Mutational analysis of a nanobody designed against a Linum TF-B3 domain-containing protein

The target was a TF-B3 domain-containing protein from Linum, with this sequence: MAEHAEGMPKPGRGNTSTSSVSPSFFITINPNHMKNHLVYLPTDFVFKHMKLENSTVMVYSDDGTGAWHLSFVFKQRSKSERGRGRGIFCGGWSAFCEDNSLKSGDICRFKLISRDEMEVTIERN

The starting nanobody, numbered sequentially along its chain, was: QVQLQESGGGLVQAGGSLRLSCAVSGITVSNYLSYWYRQAPGKQRELVAIIARLGKTIYADSAKGRFTISRDNTKNTVYLQMDNLKPEDTAVYYCNAYRRGALYWGQGTQVTVSS

Computed backbone of the complex, before any changes:
Amino acid sequence: MAEHAEGMPKPGRGNTSTSSVSPSFFITINPNHMKNHLVYLPTDFVFKHMKLENSTVMVYSDDGTGAWHLSFVFKQRSKSERGRGRGIFCGGWSAFCEDNSLKSGDICRFKLISRDEMEVTIERN
Amino acid sequence: QVQLQESGGGLVQAGGSLRLSCAVSGITVSNYLSYWYRQAPGKQRELVAIIARLGKTIYADSAKGRFTISRDNTKNTVYLQMDNLKPEDTAVYYCNAYRRGALYWGQGTQVTVSS
């Protein structure tokens, strides 16, 4: 399979860099996600699929109408570093919630497109 | 067959301007989210600017106030106007189009900013 470097994917991506199924997770929205202006990501997803360092993730709506710049922050556990660290979306999270009119019970499904890009779909409840 | 062809790169003095073009064939580019990213040698790629399907634009902090993404639907072309260029902007710039799992890339165009 003599493909180009990762920056040159073919149409219909999803058959190449990691697996036959794009990694995904979901977040069921609760009032604290909106009040605290941040959301913790599932720990297993973070350790399996993300860099364990602070970065920016671009999030695109699946229909191409919206895009959001979210800060990803990786925090180690305090003091003695016992246990696993945690990944957080913070900068940009409030704008994401407002633009999408998120309410408690809504489900945001995030699917990796690349190391720093995700597709989001929103399921209203 | 989908093709994205970048052009307009080159050598420019710091403080100067360039306009990159991404000519698209095989799809109607206005039906897609389009974006530019760049990659300098030895660095990870960096998202620069996005234009969503309905025209909303989003910029990386490094690009805000200096770069403008736009789209000409009659020419099926996406543009990146780059003003007040700095040596830190030196990179290969790539055009992308995305919708519903379909991701397309161009071959890139080199931008070199001399001090």
């Amino acid at each position: 399979m003599a493909e180009h470097a990762e920056g040159m994917p073919k149409p219909g991506r999803g058959n190449t860099s990691t697996s036959s199924v794009s990694p995904s997770f979901f977040i069921t929205i609760n009032p604290n996600h909106m009040k605290n202006h941040l959301v913790y990501l599932p720990t297993d997803f973070v350790f399996k699929h993300m860099k364990l360092e602070n970065s920016t993730v671009m999030v695109y709506s699946d229909d191409g109408t919206g895009a959001w710049h979210l800060s990803f922050v990786f925090k180690q556990r305090s003091k003695s570093e016992r246990g696993r660290g945690r990944g957080i979306f913070c900068g940009g999270w409030s704008a994401f919630c407002e633009d999408n009119s998120l309410k408690s019970g809504d489900i945001c499904r995030f699917k990796l497109i690349s190391r720093d890009e995700m597709e989001v779909t929103i399921e209203r409840n | 067959q989908v093709q994205l062809q970048e052009s307009g790169g080159g050598l420019v003095q710091a403080g100067g301007s360039l306009r990159l073009s991404c000519a698209v064939s095989g799809i109607t580019v206005s039906n897609y989210l389009s974006y530019w990213y760049r990659q300098a040698p030895g660095k990870q790629r960096e998202l620069v600017a996005i234009i969503a399907r309905l025209g909303k634009t989003i910029y990386a902090d490094s690009a805000k106030g200096r770069f403008t993404i736009s789209r000409d639907n009659t020419k099926n072309t996406v543009y990146l106007q780059m003003d007040n260029l700095k040596p830190e902007d030196t990179a290969v710039y790539y055009c992308n189009a995305y919708r519903r799992g379909a991701l397309y890339w161009g071959q890139g165009t080199q931008v070199t900013v001399s001090s």

All structures and outcomes described here came from computational prediction rather than from measurement.

Carrying R53D, the binder was predicted to bind far worse than the starting design, which served as the reference. In CDR2, Arg53 had hydrogen-bonded to the backbone of target Asp63 and Gly64 and rested against Gly64 and Thr65. No reliable pose emerged with aspartate, whose negative charge may have been repelled by this acidic loop. Arg53 was retained.

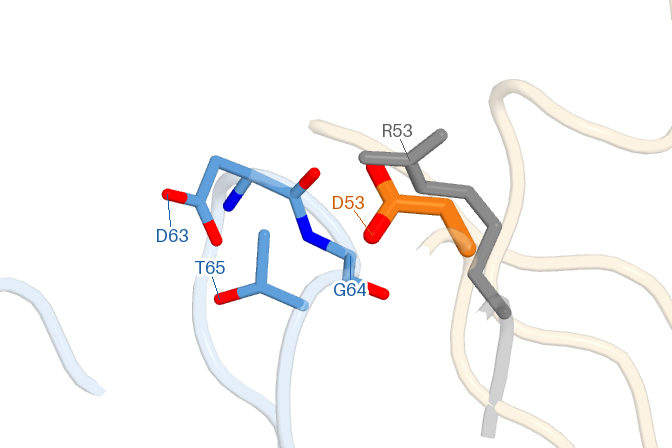
R53D is shown beside target Asp63, Gly64 and Thr65, with the old side chain gray, the new one orange and target residues blue. Dashes in these pictures mark polar contacts in a single prediction; the description keeps to bonds found in a majority of the models.

Here Y98F raised predicted binding, and the variant became the reference. Tyr98 in CDR3 had packed against target Tyr60 and Ile113 and hydrogen-bonded to Glu119. Phenylalanine preserved that packing and lay against Glu119 without the hydrogen bond. The ring therefore seemed to be the useful part, while the hydroxyl may not have repaid the cost of its removal from water.

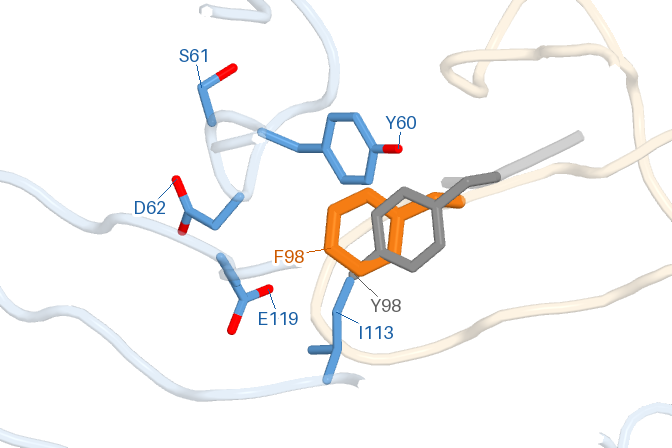
Y98F is shown with target Tyr60, Ile113 and Glu119.

The L33F+R100P variant, built from the new reference, was modelled as a much weaker binder and was discarded. Leu33 in CDR1 had contacted target Tyr60 and Gly64, while Arg100 in CDR3 had held target Asp62 through a salt bridge and a backbone hydrogen bond. The variant could not be placed with confidence. Proline lacks both the charge and the backbone NH of arginine, and phenylalanine needs more room than leucine, so either mutation could have contributed.

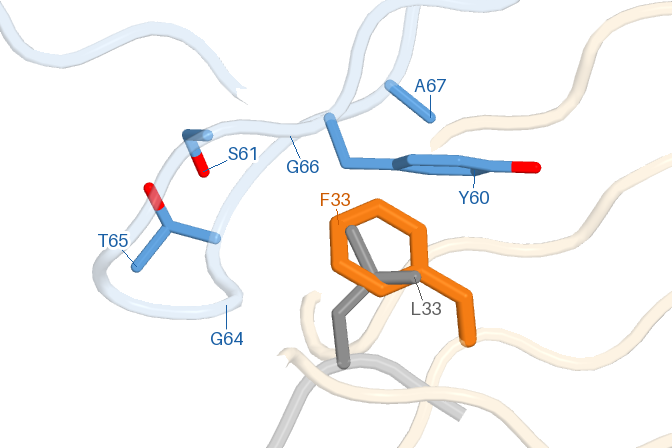
L33F is shown with target Tyr60, Gly64 and Ala67.

Against the target, V29A+A52I+I58L made for a worse predicted binder, and the reference stood. Binder position 29 in CDR1 had no persistent contact before or after. In CDR2, Ile52 reached target Gly66 as well as Thr65, and Leu58 touched target Ala67 as isoleucine had, but binder Leu54 lost its contact with Thr65. Crowding by Ile52 was one possible cause, although no mutation was isolated.

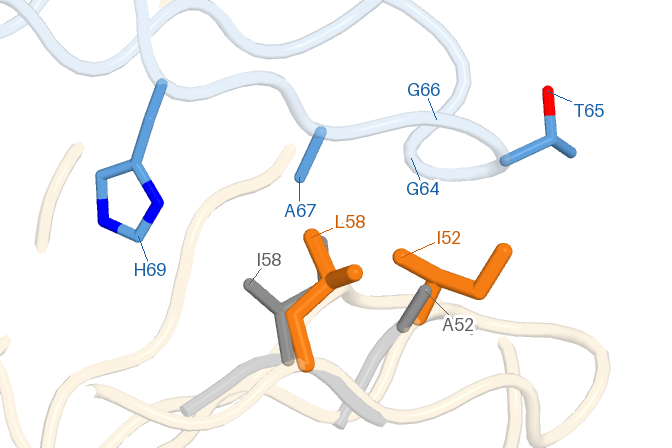
A52I and I58L are shown with target Thr65, Gly66 and Ala67.

The Y59H mutation was computed to be neutral for binding and was not adopted. Neither side chain at this CDR2 position engaged the target steadily. In the binder framework, Trp105 gained a contact with target Arg13 and Gln107 lost one with target Pro11, with no evident net effect.

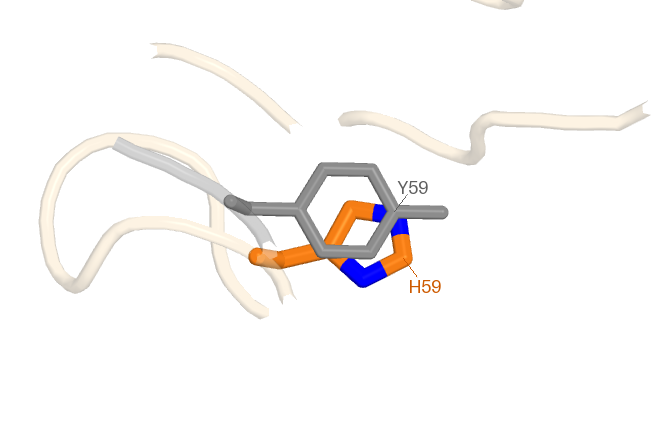
Y59H is shown with no target residue near enough to be drawn.

The L33Y variant was predicted to bind far less tightly than the reference and was rejected. Whereas binder Leu33 had fitted against target Tyr60 and Gly64, tyrosine gave no dependable model of the complex. This single mutation showed that position 33 was sensitive on its own, perhaps because a rigid ring fitted poorly beside the target loop.

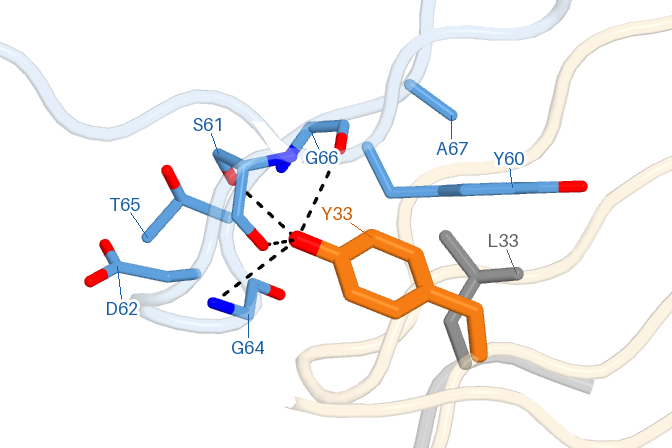
L33Y is shown with target Tyr60, Asp62 and Gly64.

Carrying A52T, the binder was expected to bind better than the reference, which it replaced. Both alanine and threonine at this CDR2 position lay against target Thr65, so the contacts alone did not explain the gain. A slightly larger, partly polar side chain may have matched the loop surface more closely.

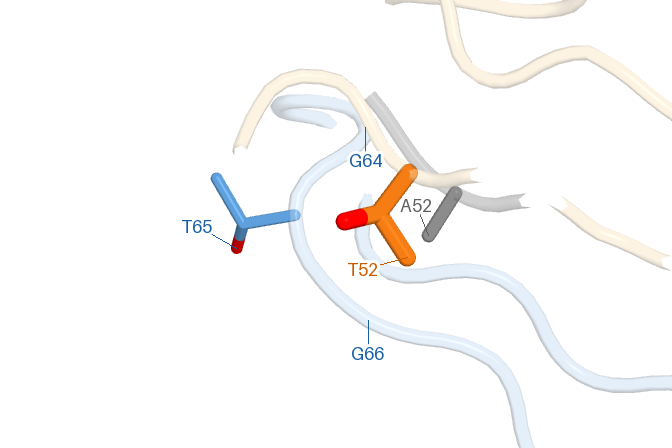
A52T is shown with target Gly64, Thr65 and Gly66.

Here I58V+L103R raised modelled binding, and both mutations were carried forward. In a shifted pose, binder Val58 touched target Met58, Ala67, Trp68 and His69, where isoleucine had reached only Ala67. In CDR3, the backbone hydrogen bond from Leu103 to target Thr16 gave way to an arginine that hydrogen-bonded to target Tyr60 and formed salt bridges with Glu117 and Glu119. Binder Leu47 also settled against Glu117, while binder Arg45 released target Ser114 and Asp116. Broader packing and complementary charge were both plausible sources of the gain.

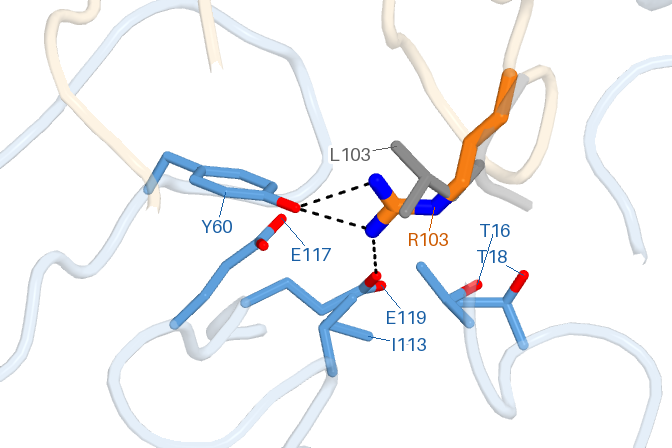
L103R is shown with target Thr16, Tyr60, Glu117 and Glu119.

The L33F variant of this reference was predicted to be by far the weaker binder and was dropped. Phenylalanine kept the leucine's contacts with target Tyr60 and Gly64 and added Gly66 and Ala67. However, the pose moved, separating binder Arg45 and Leu47 from target Glu117 and binder Val58 from target Met58. The ring apparently gained local packing at the expense of the wider fit.

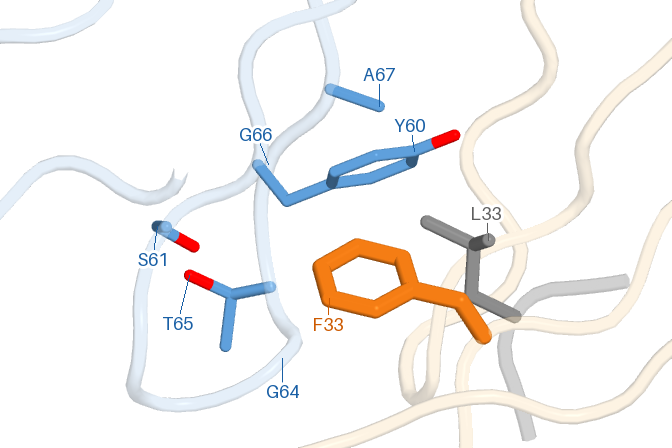
L33F is shown with target Tyr60, Gly64, Gly66 and Ala67.

Against the target, V58I made for a much worse binder in the predictions, so Val58 stayed. The restored isoleucine touched target Ala67 and His69 but not Met58 or Trp68. As the pose changed, binder Leu47 left target Glu117 and binder Asp61 lost its hydrogen bond to His69. One extra methyl group thus seemed enough to disturb the fit on these strands, even with binder Arg103 present.

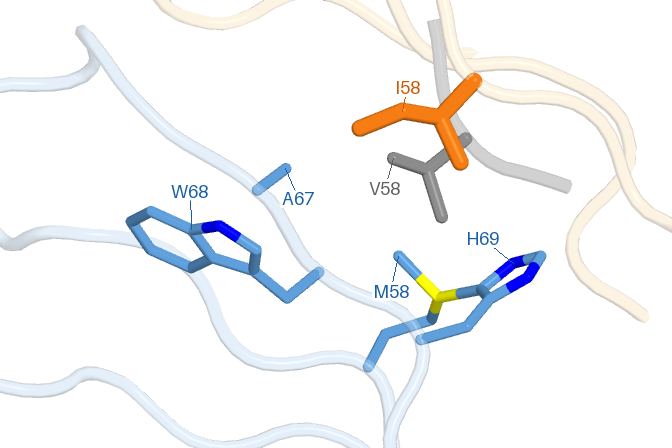
V58I is shown with target Met58, Ala67, Trp68 and His69.

The Y59H mutation, made in the current reference, was again computed to be neutral and was left out. Tyrosine and histidine each only grazed target Met58 and His69, consistent with a peripheral side chain. New contacts from binder Ile50 to target Tyr60 and from binder Asp61 to target Thr56 brought no clear benefit.

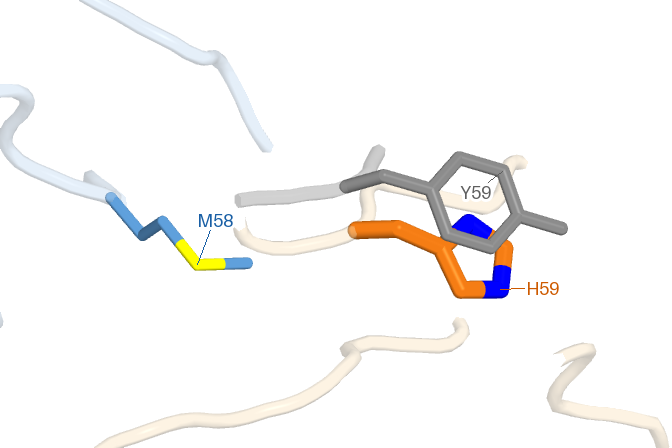
Y59H is shown with target Met58.

The T28I+F98Y variant was expected to bind much less tightly than the reference and was set aside. Binder position 28 in CDR1 made no lasting contact in either form. Tyr98 regained its hydrogen bond to target Glu119 and touched Ile113, but lacked the packing of Phe98 against Tyr60 and Asp62, and the pose shifted. Given the earlier Y98F result, the hydroxyl was the likelier cause, although an effect of T28I could not be excluded.

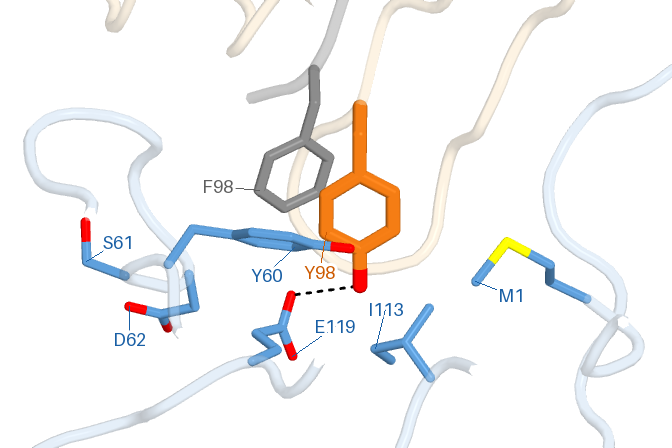
F98Y is shown with target Tyr60, Asp62, Ile113 and Glu119.

Carrying L33K, the binder was modelled as binding far worse than the reference, and leucine was kept. The packing of Leu33 against target Tyr60 and Gly64 was replaced by no trustworthy pose. Burying a charge there would probably be costly. Together with the aromatic substitutions, this suggested a site suited to a nonpolar side chain of moderate size.

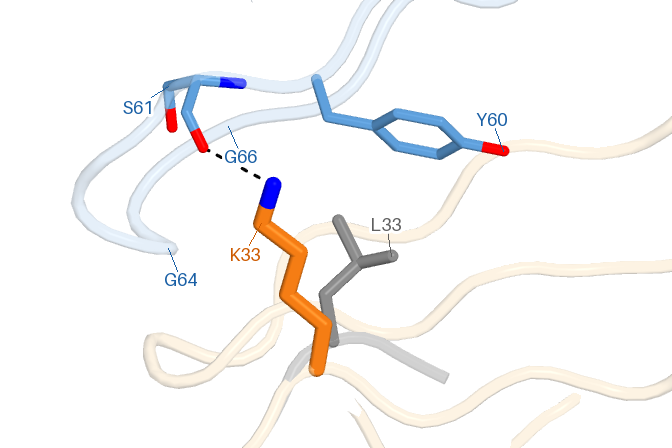
L33K is shown with target Tyr60, Gly64 and Gly66.

Here L54I+R100G sharply lowered predicted binding, and neither mutation was kept. Ile54 in CDR2 contacted target Thr65 just as leucine had. Gly100, however, only brushed target Asp62 and Glu119, having lost the arginine's salt bridge and backbone hydrogen bond to Asp62 and its packing against Asp63. The pose also shifted. Removal of this anchor, perhaps with added loop flexibility, was the more plausible explanation, though it was not tested alone.

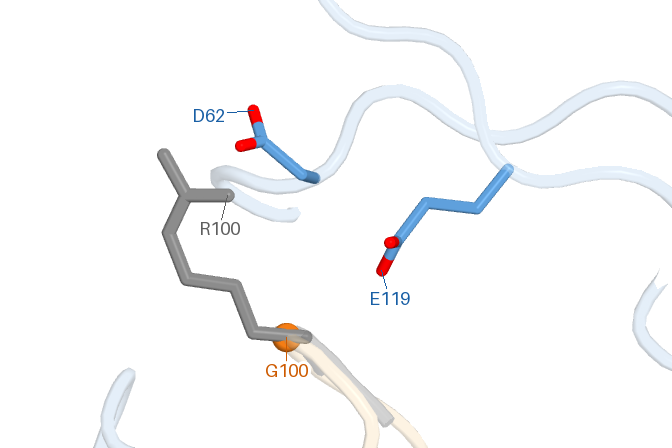
R100G is shown with target Asp62 and Glu119, with the old binder laid onto the new pose.

The Y35H mutation was computed to be strongly destabilizing for binding and was rejected. Tyr35 in CDR1 had packed against target Tyr60 and hydrogen-bonded to Glu117. The shorter histidine stayed on Tyr60 and hydrogen-bonded to it instead. In the altered pose, binder Tyr37 bonded to Glu117, while binder Arg45 and Leu47 lost it. The longer tyrosine may have helped to seat this face of the nanobody.

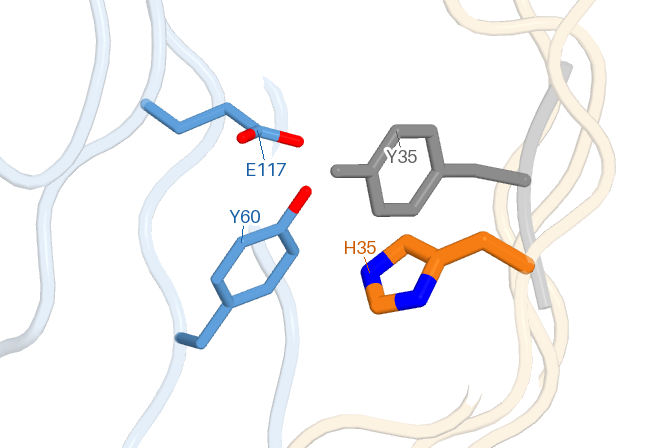
Y35H is shown with target Tyr60 and Glu117.

Against the target, T52E+V58P+R100Q made for a far worse predicted binder, leaving the reference unchanged. Binder Thr52 had covered target Thr65 to Ala67, Val58 had occupied the patch around target Trp68, and Arg100 had paired with target Asp62. No convincing complex was obtained. An acid near an acidic loop, a proline in a likely strand and a lost positive charge were all possible liabilities that could not be separated.

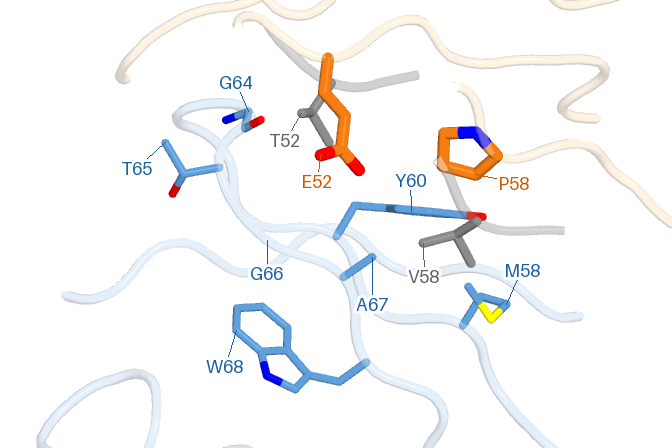
T52E and V58P are shown with target Met58, Thr65, Ala67 and Trp68.

The combination V58L+G101P+R103Y was predicted to stabilize binding and became the reference. Binder Leu58 kept the valine's contacts with target Met58, Ala67, Trp68 and His69, hinting that isoleucine had suffered from its shape more than its size. In CDR3, Gly101 had scarcely touched target Asp62, and Pro101 made no steady contact, though it may have stiffened the loop. Tyr103 exchanged the arginine's salt bridges and bond to target Tyr60 for packing and a hydrogen bond at Glu119. The pose shifted, bringing binder Ile50 onto Tyr60 and giving binder Tyr59 a backbone hydrogen bond to His69, while binder Tyr35 lost its bond to target Glu117. No single mutation could be credited.

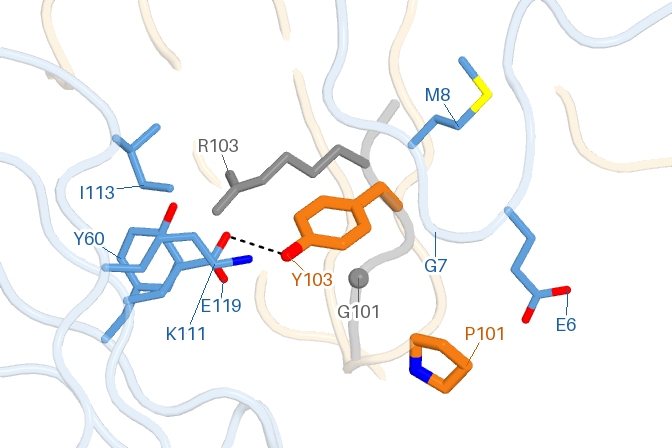
R103Y and G101P are shown with target Tyr60, Lys111, Ile113 and Glu119.

The Y103D variant was expected to bind far less tightly than this reference and was discarded. Aspartate gave up the tyrosine's contacts with target Glu119 and formed a salt bridge with target Arg13. With the accompanying change of pose, binder Leu47 and Ile50 came away from target Tyr60. Repulsion from Glu119, which both arginine and tyrosine had engaged, was a reasonable explanation.

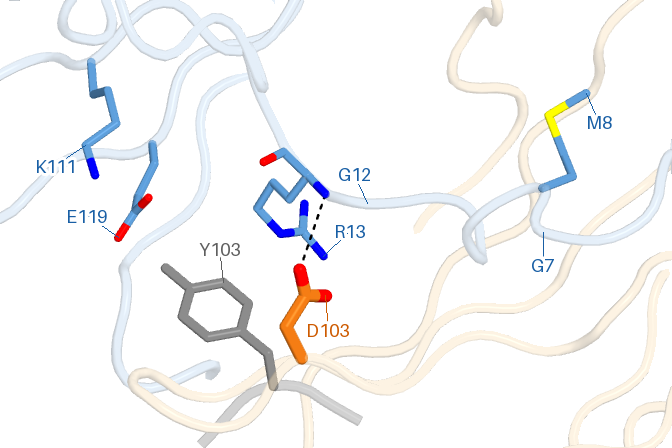
Y103D is shown with target Arg13, Lys111 and Glu119.

Carrying K56M+Y59L+A102R, the binder was predicted to bind much like the reference, and the mutations were not adopted. In CDR2, Met56 replaced the lysine's hydrogen bond to the backbone of target Ala67 with packing against Gly66 and Ala67, and Leu59 preserved the backbone bond to target His69. In CDR3, Arg102 only skimmed target Met1 and Glu3, where alanine had made no steady contact. These positions appeared tolerant, although opposing effects could have cancelled.

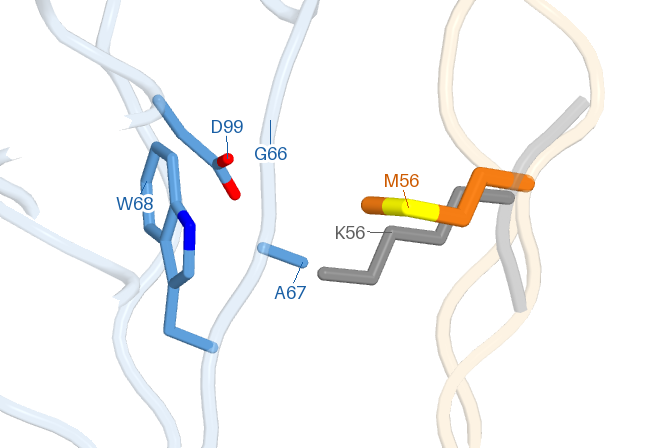
K56M is shown with target Gly66, Ala67, Trp68 and Asp99.

The best design overall carried A52T+I58L+Y98F+G101P+L103Y relative to the start. It had a confidently modelled interface and was predicted to bind far better than the starting nanobody. Its sequence was: QVQLQESGGGLVQAGGSLRLSCAVSGITVSNYLSYWYRQAPGKQRELVAIITRLGKTLYADSAKGRFTISRDNTKNTVYLQMDNLKPEDTAVYYCNAFRRPAYYWGQGTQVTVSS

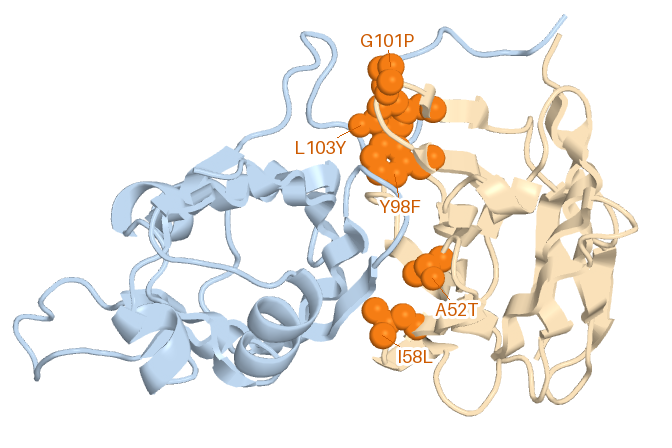
The final complex is shown with the target pale blue, the binder pale orange and the side chains that differ from the start as orange spheres.

Taken together, the predictions favored a binder that packed around target Tyr60 and held the adjoining loop from Asp62 to Gly66. On the binder, this meant leucine at 33, tyrosine at 35 and phenylalanine at 98, supported by Leu47 and Ile50, with arginines at 53 and 100 facing the acidic loop and a compact threonine at 52. Binder position 58 did best with valine or leucine spanning target Met58 and Ala67 to His69. Position 103 suited tyrosine or arginine directed at target Glu119, although each, like binder Pro101, was introduced only alongside other mutations. Binder position 59 tolerated change.

The predictions disfavored aromatic residues or lysine at binder position 33, histidine at 35, aspartate at 53 or 103, a return to isoleucine at 58, and every combination that removed Arg100. They also argued against adding local contacts at the cost of the overall fit, particularly where binder Leu47 was drawn away from target Glu117 or binder residue 58 from target Trp68.